User: The target is a VRR-NUC domain-containing protein from Eubacteriales: MLTIKESQEQAWLFQWAGYYEQRFPELRLLFHVPNGGRREKREAASLKRQGVKAGVPDLVLPSPHGGYCGLYIELKAGKNKTSKEQDEWIELLKEQGYFVTVCYGWREAADTIENYLMQPRTTILKNIS

The starting design is a 74-residue minibinder: MRKRKKWYVVRYTSDGGKRVRETAYRFEDGRAEVVISEKGKPVKRLKFKSLEEALEYLKKVARKYDVPIVRVEN

Co-folded model of the target and the binder:
């Protein structure tokens, strides 16, 4: 779930991503998973039927680097801790081969993304026989 | 202490249900090792004379568990 301050940190991160795209074209693939927010019960039930799931990390970068399939970031502002659902998603995604981390504030997230993108690309080895 | 580069990763679930990652590294002098991790914690290291020998080992693991080998494009 995003608080007002978390939403602001996320907006700043995407401003950074737009600016830095000239150096790292892969940033075009960075996107936000809008899983949070308080909603009326009818709307929440409809979104759940459509596949919205609690605990999914906020940010996805589906560009494979460093032996990982992609990057997930849970973006936090201040001292907010992860929920049980978030911790479960983090572990499931790690088991699938994603790099997954929690970042506090947009600057930490930007540093994480940059370091991730500086790693060599991941591929699947062909001709195992 | 020694610099090493990750080259290959194999991920699988062991016969006992443990989540395992085996990562092949190459050192600057050409030797290699495979680090076997269970639930993210290293539990064993296998030493090889070359990355090619480490890869042949990982191919056997990949075939046994029917999983791909992931390569880092160094």
């Amino acid at each position: 779930m995003l608080t007002i301050k978390e939403s602001q940190e996320q907006a700043w991160l995407f401003q950074w991503a737009g600016y830095y795209e000239q150096r790292f074209p892969e940033l075009r693939l960075l996107f936000h998973v809008p899983n949070g927010g308080r909603r009326e019960k009818r709307e929440a039930a409809s979104l759940k039927r459509q596949g919205v799931k609690a605990g999914v990390p906020d940010l996805v970068l589906p560009s494979p680097h460093g032996g990982y399939c992609g990057l997930y970031i849970e973006l936090k502002a201040g001292k907010n801790k992860t929920s049980k659902e978030q911790d479960e998603w983090i572990e499931l995604l790690k088991e699938q081969g994603y790099f997954v981390t929690v970042c506090y504030g947009w600057r930490e997230a930007a540093d994480t993304i940059e370091n991730y993108l500086m790693q060599p690309r991941t591929t699947i080895l062909k001709n195992i026989s | 202490m020694r610099k090493r580069k990750k080259w290959y990763v194999v991920r699988y679930t062991s016969d006992g249900g443990k989540r395992v990652r085996e990562t092949a590294y190459r050192f600057e002098d050409g030797r290699a090792e495979v680090v076997i991790s269970e639930k993210g914690k290293p539990v064993k290291r296998l030493k090889f004379k070359s990355l090619e020998e480490a890869l042949e080992y990982l191919k056997k693991v990949a075939r046994k568990y029917d999983v791909p080998i992931v390569r880092v494009e160094n």

How does it sit on the target?

Reply: The structures here are predicted, and every judgment of binding is computed from their interfaces rather than measured.

The binder's fifth strand pairs with a target strand. Binder Ile69, Arg71 and Glu73 form backbone hydrogen bonds with target Leu125, Thr123 and Arg121, respectively. Between them, Val70 and Val72 rest against the target's Gly66 and Gly67 loop. Binder Tyr8, Leu55, Lys59 and Ile69 gather around a hydrophobic patch formed by target Leu125 and Ile128, while binder Arg19 makes a salt bridge with target Glu95.

User: Taking this as the template, what does R71L do?

Reply: Predicted affinity falls sharply. Binder Arg71 pairs with target Thr123 through its backbone, and the mutant has no reliable placement. Leucine could make the same bond, so the loss presumably comes from the side chain, perhaps because this strand position prefers something polar and flexible.

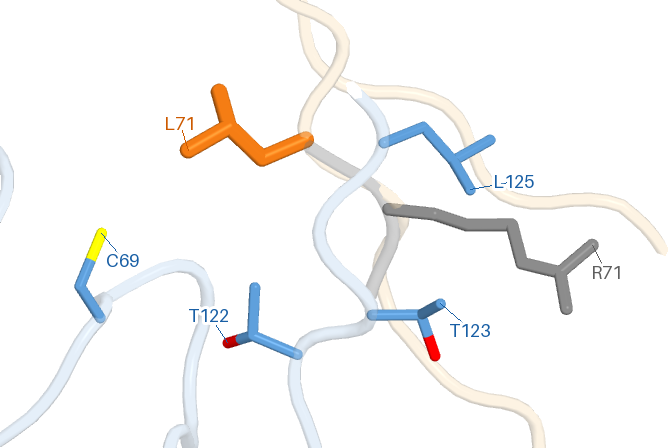
R71L is shown with the old side chain in gray, the new one in orange, and target Cys69, Thr122, Thr123 and Leu125 in blue. Dashes in these pictures mark polar contacts in a single prediction; the description keeps to bonds found in a majority of the models.

User: What about K6V, in the first strand?

Reply: The mutant is far less likely to bind, by the model. Binder Lys6 donates a hydrogen bond to the backbone of target Gly66. Valine has neither the reach nor a side-chain donor, which may explain why no well-defined complex emerges.

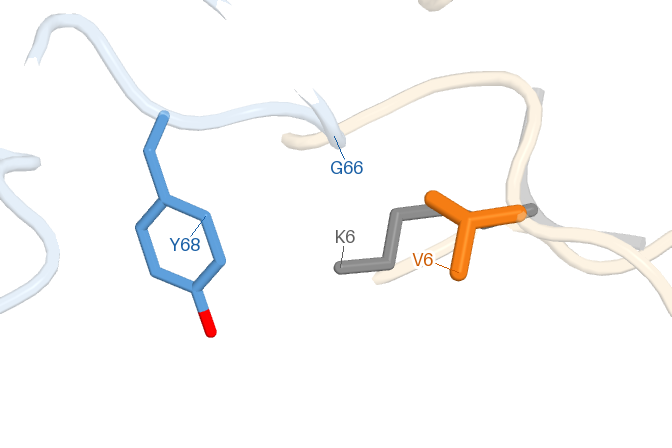
K6V is shown beside target Gly66 and Tyr68.

User: And L55V, in the helix?

Reply: The modelled interaction gets much weaker. Binder Leu55 lies against target Leu125, and with valine the docking becomes uncertain. Valine is shorter and less suited to helices, so it could disturb either that contact or the binder's own fold.

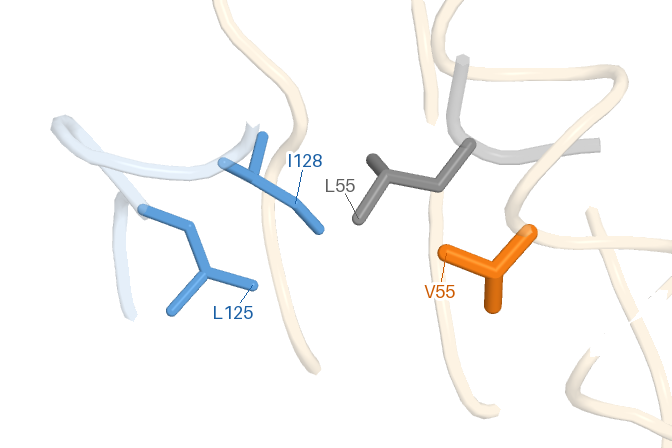
L55V appears with target Leu125 and Ile128.

User: How does R71K/V72I fare?

Reply: Predicted affinity is about the same, and the template stays. On the pairing strand, Lys71 keeps the backbone bond to target Thr123. Ile72 touches target Gly66 and Pro120 as valine does, and also reaches Gly67. The pair preserves a positive charge and a branched hydrophobic side chain, which probably explains the tolerance.

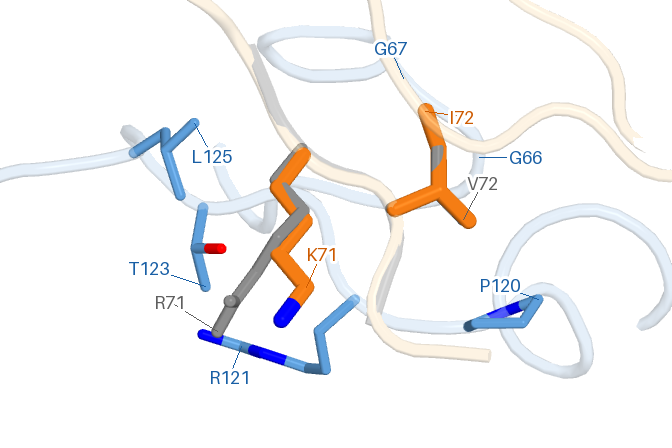
R71K/V72I is shown among target Gly66, Gly67, Pro120, Thr123 and Leu125.

User: What happens with V72M?

Reply: It is expected to hurt badly. Binder Val72 nestles against target Gly66 and Pro120, whereas the methionine mutant cannot be placed with confidence. Since isoleucine is tolerated in the previous pair, the site seems to prefer compact, beta-branched residues, which also suit strands.

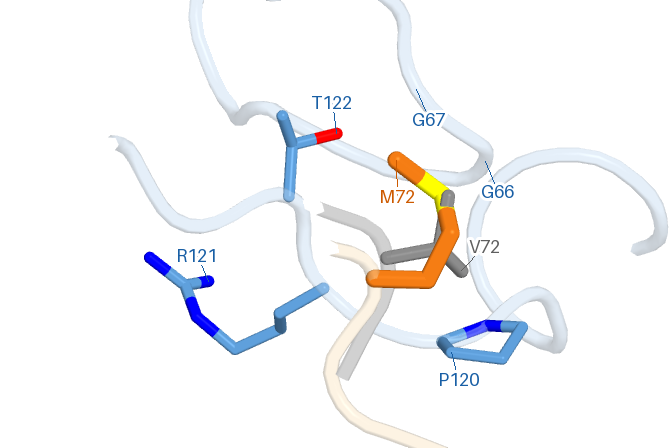
V72M is drawn near target Gly66, Gly67 and Pro120.

User: What about R71K/E73N?

Reply: The pair is predicted to diminish binding greatly. Binder Glu73, just past the strand, lies against target Arg121 and Thr123 and hydrogen-bonds to both. The mutant has no dependable contacts to compare. Lys71 is tolerated alongside Ile72, so suspicion falls on E73N, though it is not isolated here.

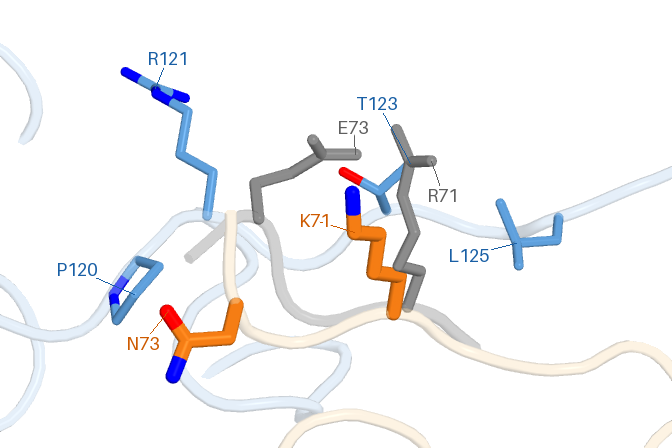
R71K/E73N appears with target Pro120, Arg121, Thr123 and Leu125.

User: And E73N/N74Q?

Reply: Predicted affinity falls steeply, and the binding arrangement is unresolved. In the template, terminal Asn74 only grazes target Pro120, while Glu73 is closely engaged. Both mutants containing E73N fare poorly, hinting that the acidic group matters, although each carries a second mutation.

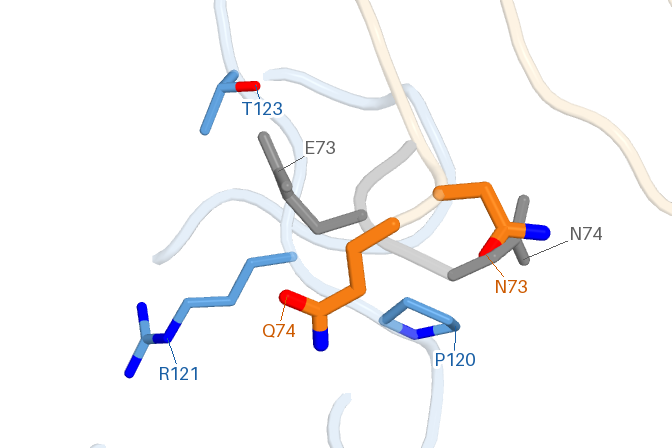
E73N/N74Q is laid onto the template's pose, beside target Pro120, Arg121 and Thr123.

User: What does I69D do?

Reply: By the model, binding becomes far less likely. Besides pairing with the target strand, binder Ile69 presses against target Leu125 and Ile128. Aspartate would bring a charge into that greasy patch and is a poor strand former, and either could explain why the mutant finds no settled position.

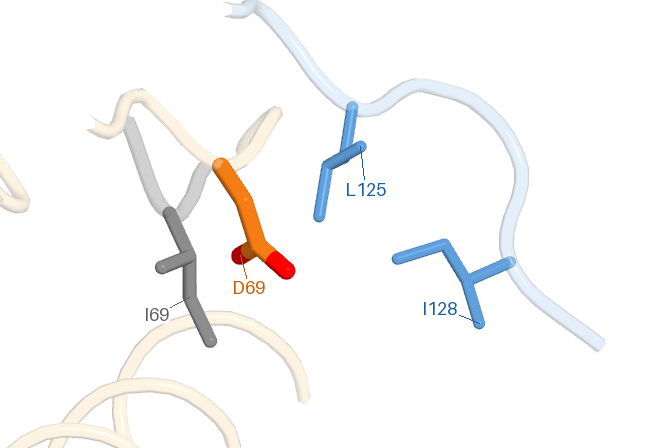
I69D is shown against target Leu125 and Ile128.

User: How about R11H/I69F?

Reply: The modelled interaction gets far weaker, leaving no trustworthy complex. In the template, first-strand Arg11 touches target Gly97, and Ile69 fits against target Leu125 and Ile128. Histidine may be too short or phenylalanine too bulky, but their effects cannot be separated.

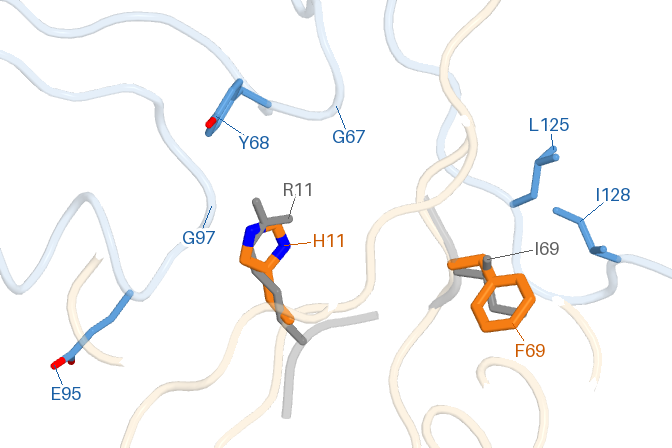
R11H/I69F is drawn with target Gly67, Tyr68, Gly97, Leu125 and Ile128.

User: What comes of K59W?

Reply: This mutation is expected to hurt severely. Lys59 extends from the binder's helix to target Ile128, probably using the hydrocarbon part of its side chain. A rigid indole ring may not fit there, though the mutant's placement is too uncertain to show it.

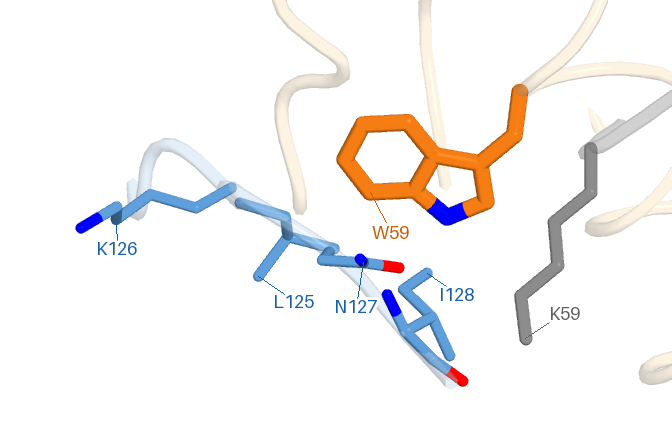
K59W appears beside target Leu125, Lys126, Asn127 and Ile128.

User: And R71Q?

Reply: Predicted affinity holds roughly level, so the template is unchanged. Gln71 retains the backbone bond to target Thr123 and adds contact with Leu125. Elsewhere, binder Arg19 trades its salt bridge with target Glu95 for a hydrogen bond to that residue's backbone. Position 71 apparently does not need a positive charge.

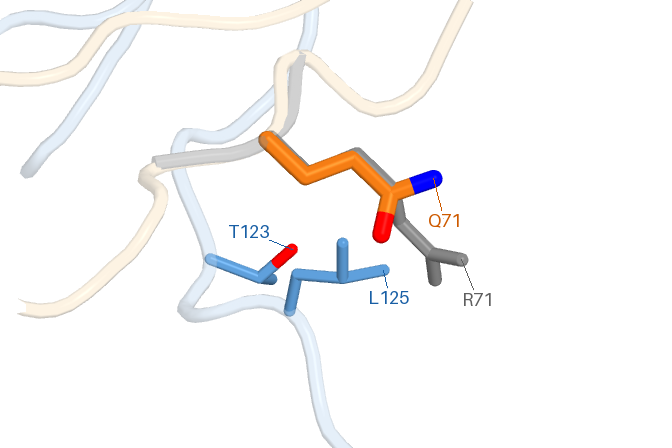
R71Q is shown with target Thr123 and Leu125.

User: What about R71Y?

Reply: Tyrosine is predicted to diminish binding drastically. The complex becomes doubtful, and with it the backbone bond to target Thr123. Arginine, lysine and glutamine are accommodated here while leucine and tyrosine are not, suggesting a preference for flexible polar side chains that the contacts alone do not explain.

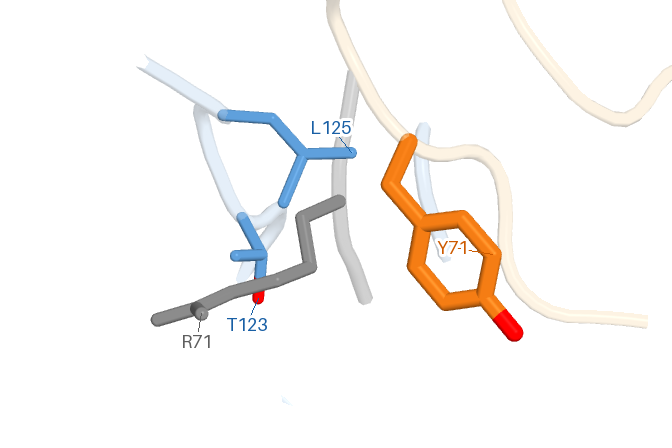
R71Y is drawn beside target Thr123 and Leu125.

User: How does R21E/E73D fare?

Reply: Predicted affinity rises, and this mutant becomes the template. Position 21, in the binder's second strand, has no consistent target contact before or after. Asp73 keeps the hydrogen bonds to target Arg121 and Thr123 and still leans on Arg121, but no longer on Thr123.

Elsewhere, binder Pro68 gains contact with target Ile124, and binder Leu55 loses its contact with target Leu125. Binder Arg19 gives up its salt bridge with target Glu95 and meets the like-charged target Lys94. The shorter acid may fit better, or the charge reversal may act indirectly, but neither mutation can be credited alone.

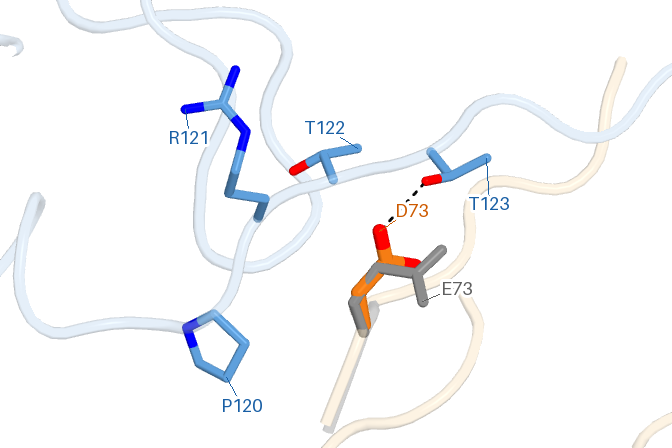
E73D is shown with target Pro120, Arg121, Thr122 and Thr123.

User: What does K59V/D73S do?

Reply: This mutant is much less likely to bind, by the model, and has no clear docking position. Valine in the binder's helix may fall short of target Ile128, which Lys59 touches, while serine removes the negative charge beside target Arg121. Either or both could be responsible.

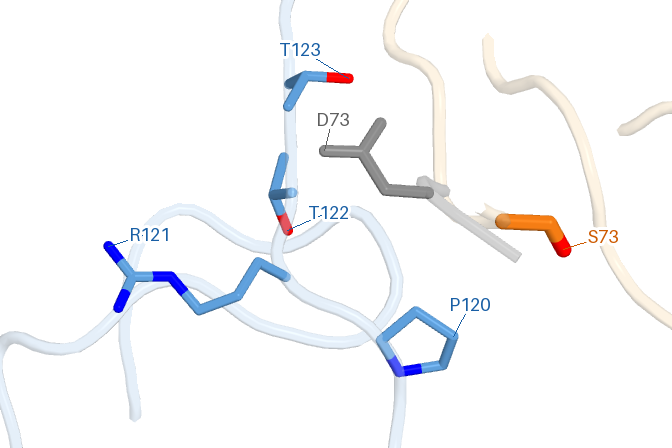
D73S appears near target Pro120, Arg121, Thr122 and Thr123.

User: And V70A, on the pairing strand?

Reply: The modelled interaction gets stronger, and Ala70 joins the template. Valine touches target Gly67 and Thr122, whereas alanine touches only Gly67. Space here may be tight, so that a smaller side chain lets the paired strands settle more comfortably despite the lost contact.

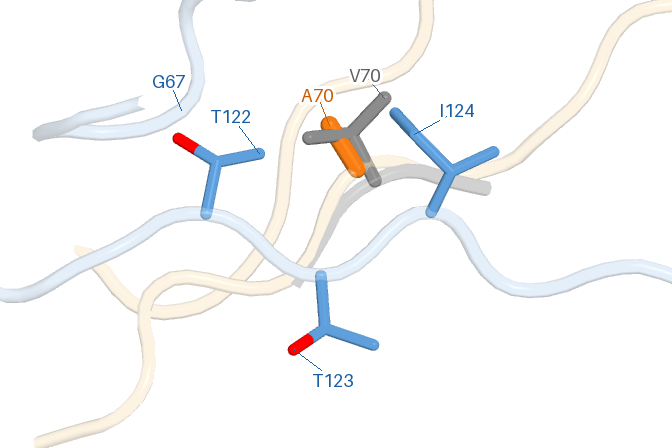
V70A is drawn with target Gly67, Thr122, Thr123 and Ile124.

User: What about A70L?

Reply: Predicted affinity falls, so alanine stays. Leucine reaches target Ile124 but gives up Gly67, and binder Arg19's charge is no longer close to target Lys94. Alanine outperforms both valine and leucine, consistent with limited room beside the target's glycine loop.

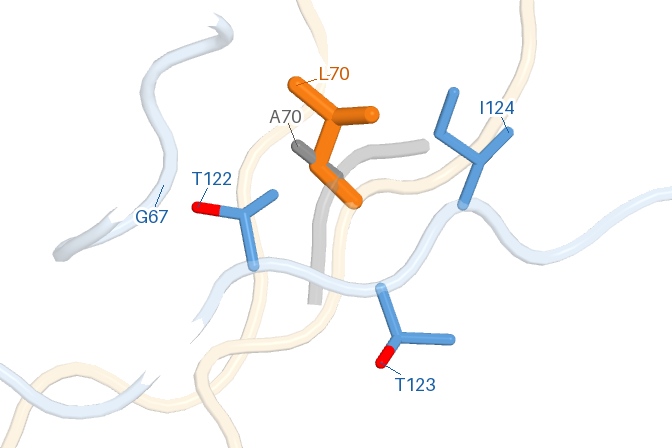
A70L is shown among target Gly67, Thr122, Thr123 and Ile124.

User: What happens with G40D, in a binder loop?

Reply: It is predicted to boost binding and is carried into the template. Gly40 has no lasting contact with the target, but Asp40 forms a salt bridge with target Lys94. That attraction is the likely reason, and it may also offset the repulsion between this lysine and binder Arg19.

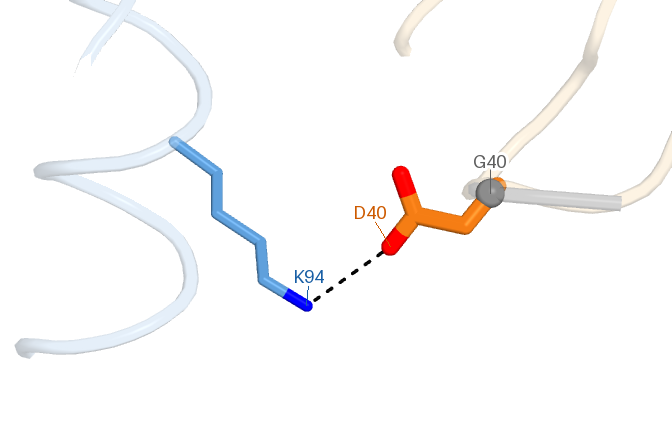
G40D appears beside target Lys94.

User: And D73N?

Reply: The modelled interaction gets weaker, and the template keeps Asp73. Asparagine preserves the backbone bond and packing with target Arg121, as well as the hydrogen bond to Thr123. With shape and contacts so similar, the missing negative charge near Arg121 is a plausible cause, although no salt bridge is predicted there.

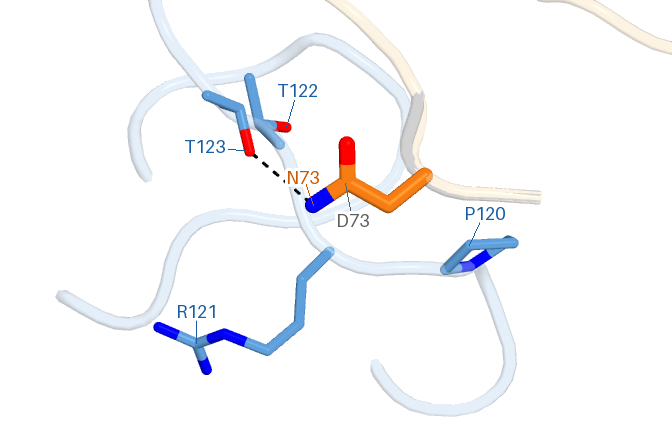
D73N is drawn with target Pro120, Arg121, Thr122 and Thr123.

User: Which design is best overall?

Reply: The one carrying R21E/G40D/V70A/E73D, which has a confidently modelled interface and far higher predicted affinity than the starting design: MRKRKKWYVVRYTSDGGKRVEETAYRFEDGRAEVVISEKDKPVKRLKFKSLEEALEYLKKVARKYDVPIARVDN

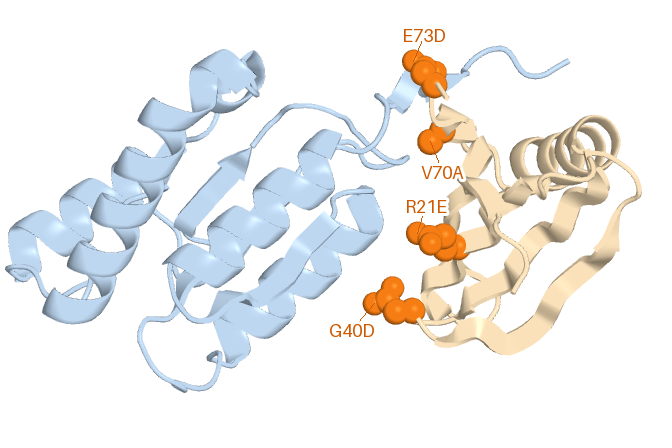
The whole final complex is shown with the target in pale blue, the binder in pale orange, and side chains that differ from the start as orange spheres.

User: What does this target want from a binder?

Reply: The predictions favor a strand whose backbone pairs with target Leu125, Thr123 and Arg121 through binder positions 69, 71 and 73. Along it, they favor isoleucine at 69 against target Leu125 and Ile128, a small alanine at 70 against Gly67, a flexible polar residue at 71, a compact beta-branched one at 72 against Gly66 and Pro120, and an acid at 73, aspartate in the best design.

Around that strand, they favor binder Lys6 reaching the backbone of target Gly66, Lys59 lying against target Ile128, and Asp40 pairing with target Lys94. Binder Leu55 is worth keeping even though its direct contact is absent from the best design. Glu21 is also present, but its own contribution is unknown.

The predictions disfavor aspartate in the hydrophobic patch at 69, larger residues at 70, leucine or tyrosine at 71, methionine at 72 and a neutral residue at 73. Away from the strand, they argue against valine at 6 or 55 and tryptophan at 59.